Side-chain swaps in a minibinder against exodeoxyribonuclease III

The target was exodeoxyribonuclease III, a DNA repair nuclease from Pseudomonadota. The site combined an exposed loop with neighboring helices and was approached by a 91-residue helical minibinder. All structures and binding outcomes here are predictions, with no affinity measurements behind them.

Target sequence: MKISTWNVNSLTARLPHVLDWLAANPVDVLALQELKLTDDKFPHQALGEAGYAAVAFGQKTYNGVALLTRAPLAAQAVVRNIPGFADESARVIAATLEAPGGPLRVVNGYFVNGQAPGSDKFDYKMSWLRALRDWLREELAAHPRLVLLGDFNIAPEDRDSYDPVGLAETIHHTSEERHHFQALLGLGLADAFRLFEQPDKSFSWWDYRMLGYQKNRGLRIDHILISQPLVAQATACHIDRVPRKWPKPSDHAPVTLELA

Starting binder: MTLDEKIKIVDNGNYSAIEKLRKIRFYLFAEYMDKGRIPKKTYKKAEKLARKYAKKLREASRSKNTQYKFMEKIAKDYLKELKELLKENKK

Backbone model:
Amino acid sequence: MKISTWNVNSLTARLPHVLDWLAANPVDVLALQELKLTDDKFPHQALGEAGYAAVAFGQKTYNGVALLTRAPLAAQAVVRNIPGFADESARVIAATLEAPGGPLRVVNGYFVNGQAPGSDKFDYKMSWLRALRDWLREELAAHPRLVLLGDFNIAPEDRDSYDPVGLAETIHHTSEERHHFQALLGLGLADAFRLFEQPDKSFSWWDYRMLGYQKNRGLRIDHILISQPLVAQATACHIDRVPRKWPKPSDHAPVTLELA
Amino acid sequence: MTLDEKIKIVDNGNYSAIEKLRKIRFYLFAEYMDKGRIPKKTYKKAEKLARKYAKKLREASRSKNTQYKFMEKIAKDYLKELKELLKENKK
């Protein structure tokens, strides 16, 4: 079973890339972030012709998340945003899939960017992360086989940044953000990418500006966290840099978990 | 272990200046967020102080002529001001 996450930085702009990628990489689940479209404009027909059903939670201009499932997998018990946390931004979609080995809960998050430490947007990020952690504690109790994935907007460790000293305590690199990431792991989740030997300087995002991709000036901010029952089933986790080389690409690369 | 004891251990530990700042901030945030032992007003003052010194450390790290002693002085100054801030706001 293959489960992927990809911040596409506009699904309207990247639909051809998503279709090309799925044709070359027929994963069972693809979680998308930054759709930048409303649900009534979500391209169900084009994805359906490629063999994928979807549940989506979008909004105009900003944000938006979706779960694509390869037939015959179907999303059930869908949740949109964090229960009990009032949020006007479309950031979370969760569903249960009937997978080999039993029900699989998939939680797709487009985590708050946060702008800069000390800003109102950073305070929102901290409140949002607290609400997510509290809700996931309940989700894990109800759903032992759980995957939390998406764009976390957090570089969890110094090895997840191209300049960890020069960017220390800036956005994505703050102690508060890393504390919250550790709190998610403390629920019994594991960072799937770090279960395996990985190349140094493995990143999932590069700024468009200043030759960031060409100079490998990136961050690892797209993650797949898995509950303990899934750790024994994990066989690989990869960042796919190929789409970053395509014309007008997303600034993020897809990340794929392989479960036996 | 108290926050003061954790700060003393970090201050005396074999860490770089930036590592000291990050470890202290991790403990402060945990005391505020998880344990509720630091009032929000006090934490916000400590956060602002930490941002001031983090900026000094980042700027110092980019200078090709910056010596390790200068980085260590910035970290010591941070810890001194932090200890004073925490004393003034103990209630």

The binder's second and third helices faced the target loop around V165 to T170, the helix carrying S175 to Q182, and a flank including D123, R130 and R133. Each mutant was made from the best design so far and compared with it.

The first mutant carried R22Q in helix 2. Binder R22 had formed a salt bridge with target E169 and hydrogen bonds with H173 and S175, while lying near target R178. Predicted affinity increased, and the swap was kept. Q22 retained packing against E169 and its backbone hydrogen bond to S175, and binder F26 gained contact with Q182. Relief of repulsion from R178 may have outweighed the lost salt bridge.

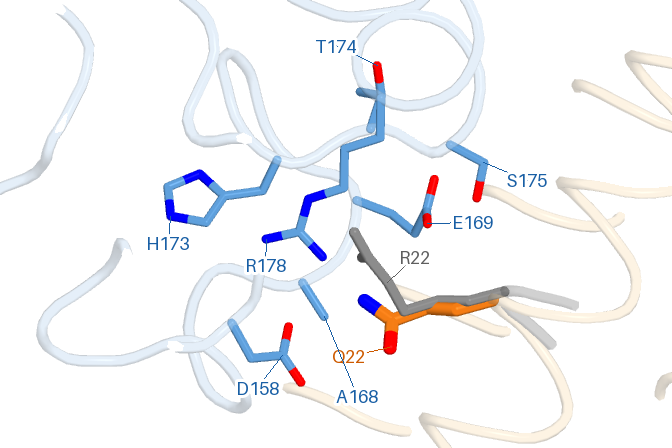
R22Q near target E169, S175 and R178, with the old side chain gray, the new one orange and target residues blue. These views use one predicted model apiece and draw its polar contacts as dashes; the discussion ignores those that don't recur across predictions.

Q22H then replaced that glutamine, which rested against target E169. The mutant was far inferior by the score and had no reliable bound pose. A rigid ring may fit this spot less readily than a flexible side chain.

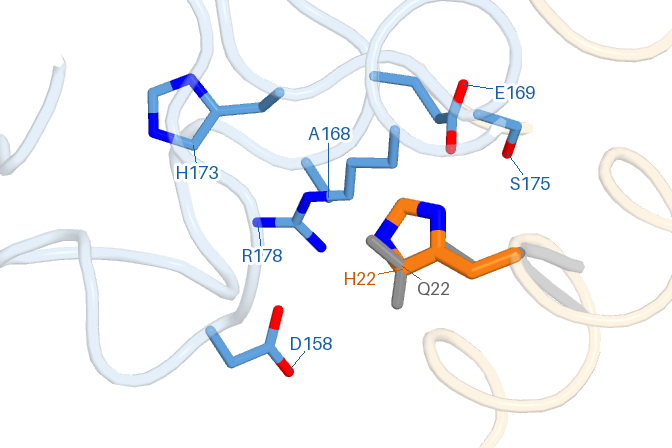
Q22H overlaid on the earlier pose, near target E169, H173 and S175.

L21D+R58E altered both helices. Binder L21 had touched target E169, while R58 lay along G166, L167 and T170 and hydrogen-bonded to the A168 backbone. Predicted affinity decreased sharply, and no dependable pose emerged. Two new carboxylates near an acidic loop were probably unfavorable, although their effects could not be separated.

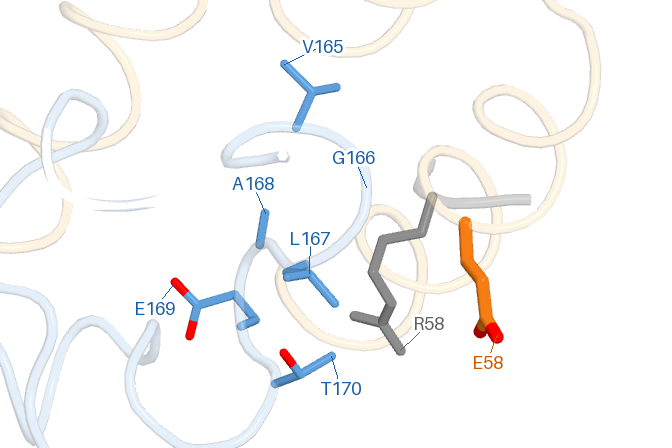
R58E beside the target loop from V165 to T170.

Q22K put lysine in place of the glutamine contacting target E169 and S175. It was predicted to be very harmful, leaving the binding mode uncertain. Repulsion from target R178 could not be the whole explanation, since arginine had supported a pose here. Lysine may lack the hydrogen-bonding arrangement that arginine and glutamine offer.

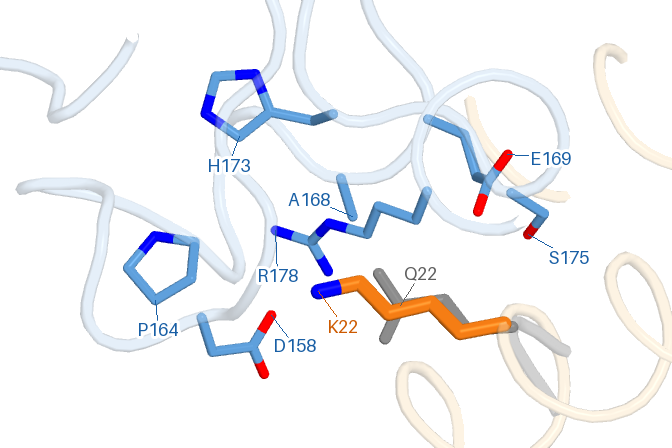
Q22K overlaid on the earlier pose, near target E169, H173 and R178.

R58Q+R62K changed two helix 3 arginines that had hydrogen-bonded to the target backbone, at A168 and G166 respectively. The pair was expected to reduce affinity greatly, and the binder could not be placed with confidence. Guanidinium groups may suit this exposed backbone particularly well, but neither swap was tested alone.

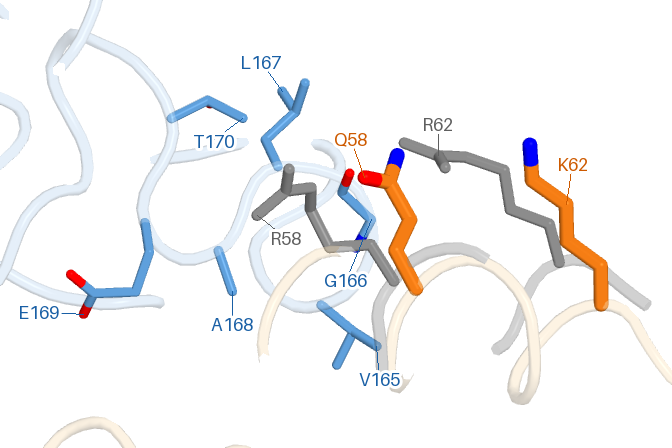
R58Q+R62K overlaid on the earlier pose, beside target G166, L167, A168 and T170.

In A30F+E47L, the binder's alanine had only grazed target H179, and its glutamate had sat near the similarly charged E176. This mutant was much inferior by the score, with no trustworthy pose. Any benefit from removing the repulsion may have been outweighed by crowding at position 30 or by placing leucine in polar surroundings.

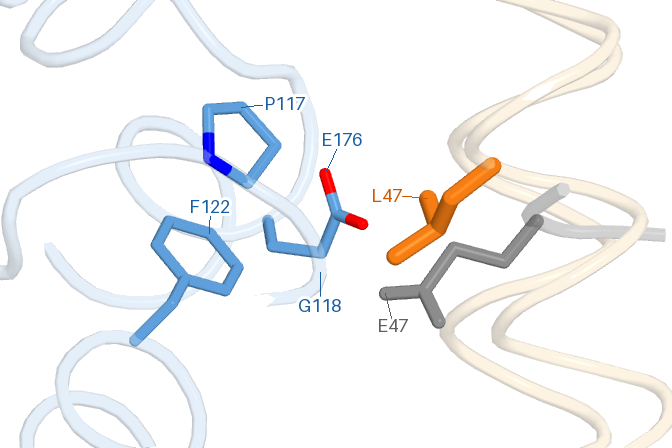
E47L near target P117, F122 and E176.

K44R+E47D preserved both charges in helix 3, where K44 had formed a salt bridge with target D123 and E47 had neighbored E176. The pair was predicted to be harmless but offered no advantage and was not kept. R44 made no stable target contact, and D47 remained near E176. Binder I18 gained packing on A168, while R51 lost it on P117. The D123 salt bridge appeared dispensable in this combination.

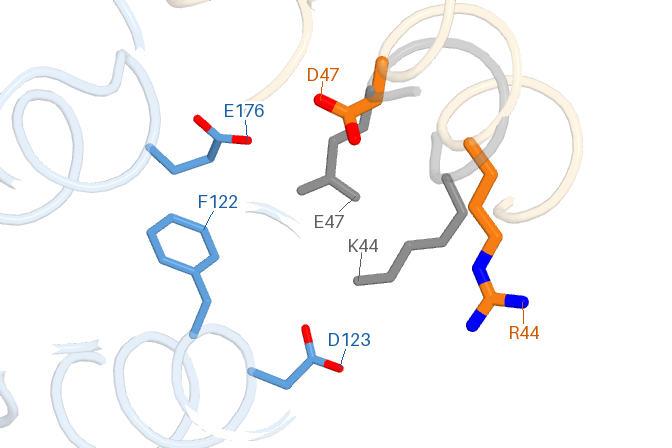
K44R+E47D near target F122, D123 and E176.

A30K lengthened the helix 2 residue at the edge of target H179. Predicted affinity decreased. K30 found no lasting partner, and the pose shifted. Binder F29 reached A183 and Y32 hydrogen-bonded to R130, but I18 lost V165, and both L21 and Q22 lost E169. Together with the phenylalanine mutant, this suggested that position 30 favors a small residue.

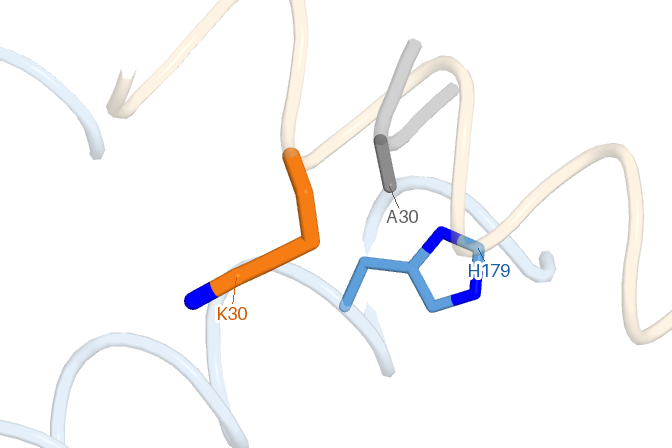
A30K beside target H179.

I18D+F29N made two hydrophobic helix 2 residues polar. I18 had contacted target V165, and F29 had lain against E176, H179 and H180. The swaps were expected to reduce affinity severely and gave no credible pose. Loss of nonpolar packing was a likely cause, though the share of each swap was unknown.

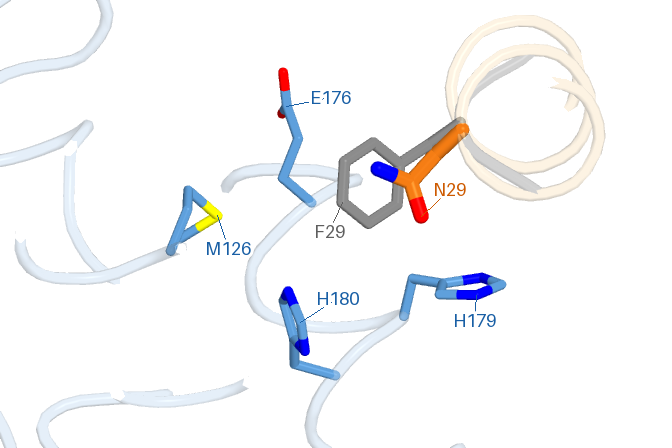
F29N overlaid on the earlier pose, near target M126, E176, H179 and H180.

A54S added a hydroxyl to the helix 3 alanine resting on target E169. Predicted affinity fell steeply, and the pose was unresolved. The contacts did not explain so large an effect, although burying a polar group or weakening the helix might have contributed.

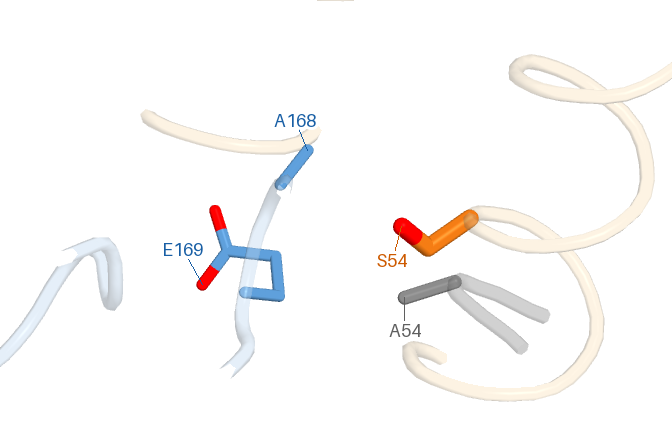
A54S beside target A168 and E169.

I18V+M33L exchanged hydrophobic residues near opposite ends of helix 2, where I18 had touched target V165 and M33 had touched R130 and H180. The combination was predicted to be strongly harmful, with no well-defined complex. Reduced reach or altered branching may have spoiled the fit, but neither swap could be singled out.

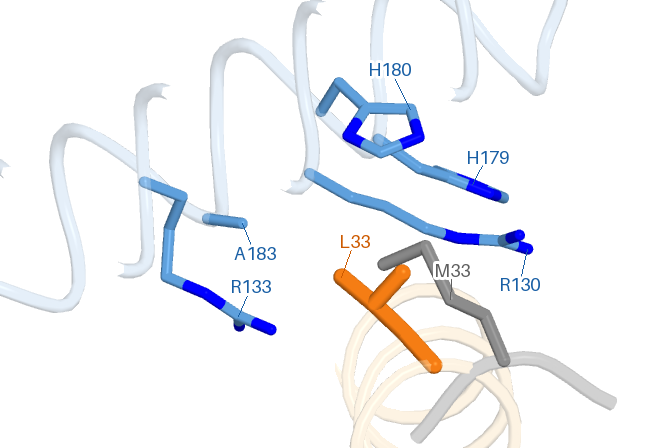
M33L near target R130, R133, H179 and H180.

R25H replaced a helix 2 arginine that had contacted target S175 and formed salt bridges with E169 and E176. The mutant was far superior by the score and became the best design so far. H25 kept the S175 contact and hydrogen-bonded to E176. Elsewhere in the binder, R51 gained a salt bridge to E176, Q22 a hydrogen bond to E169 and I18 packing on A168, while L21 lost contact with E169. The more compact histidine may have let its neighbors engage the two glutamates more favorably.

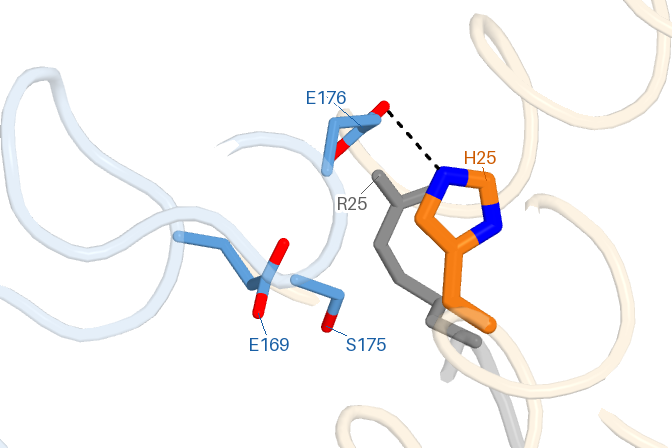
R25H near target E169, S175 and E176.

F26M+S61Y followed. Binder F26 had packed against target H179 and Q182, whereas S61 in helix 3 had scarcely reached V165 and G166. The pair was expected to enhance affinity, and both swaps were retained. M26 contacted S175 and R178 as well as H179 and Q182, and Y61 covered V165 and G166. Broader packing at either position, or both, probably accounted for the gain.

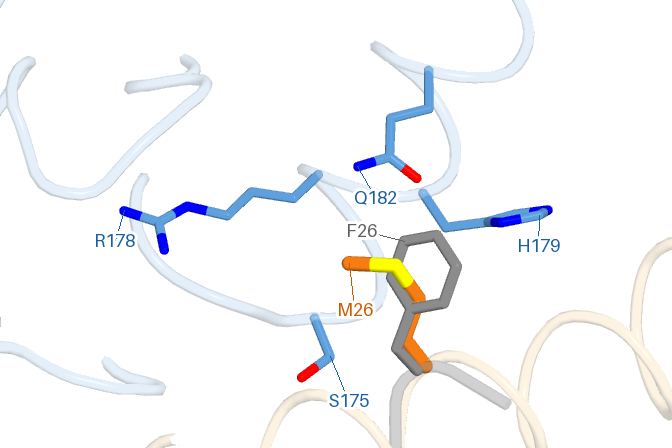
F26M beside target S175, R178, H179 and Q182.

M33I changed the helix 2 methionine that touched target R130 and H180 and made a backbone hydrogen bond to R130. Predicted affinity was essentially unchanged, so methionine stayed. I33 kept only the packing against R130, suggesting that the other contacts contributed little.

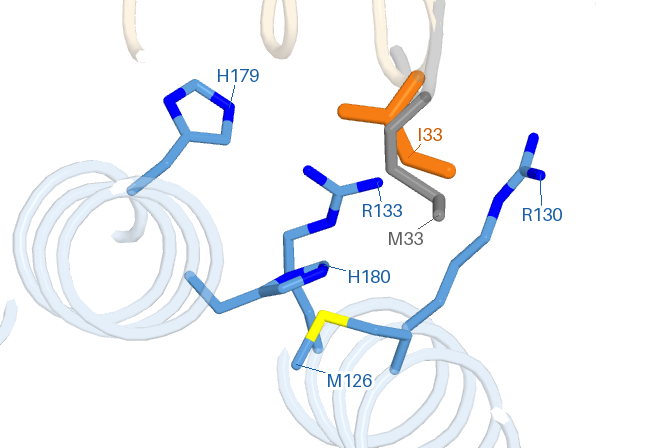
M33I near target M126, R130 and H180.

The best design overall carried R22Q+R25H+F26M+S61Y. It was far superior to the starting binder by the score, and its interface was predicted with confidence.

Final binder: MTLDEKIKIVDNGNYSAIEKLQKIHMYLFAEYMDKGRIPKKTYKKAEKLARKYAKKLREAYRSKNTQYKFMEKIAKDYLKELKELLKENKK

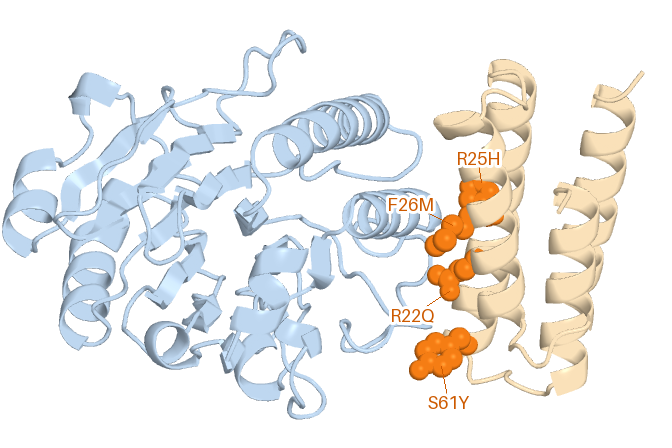
The final complex, with the target pale blue, the binder pale orange and side chains that differ from the start shown as orange spheres.

For this target, the predictions favored glutamine at binder position 22 and histidine at 25, hydrogen-bonding to target E169 and E176, with binder R51 supplying the salt bridges. They favored hydrophobic packing along the target's H179 helix, through binder M26, F29 and methionine or isoleucine at 33, and coverage of the target loop by binder I18, R58 and Y61. Support for positions 18, 26, 29, 58 and 61 came only from paired swaps. Binder positions 30 and 54 did best as alanine. The predictions argued against histidine or lysine at 22, new acidic residues facing the loop, and the paired replacement of binder R58 and R62.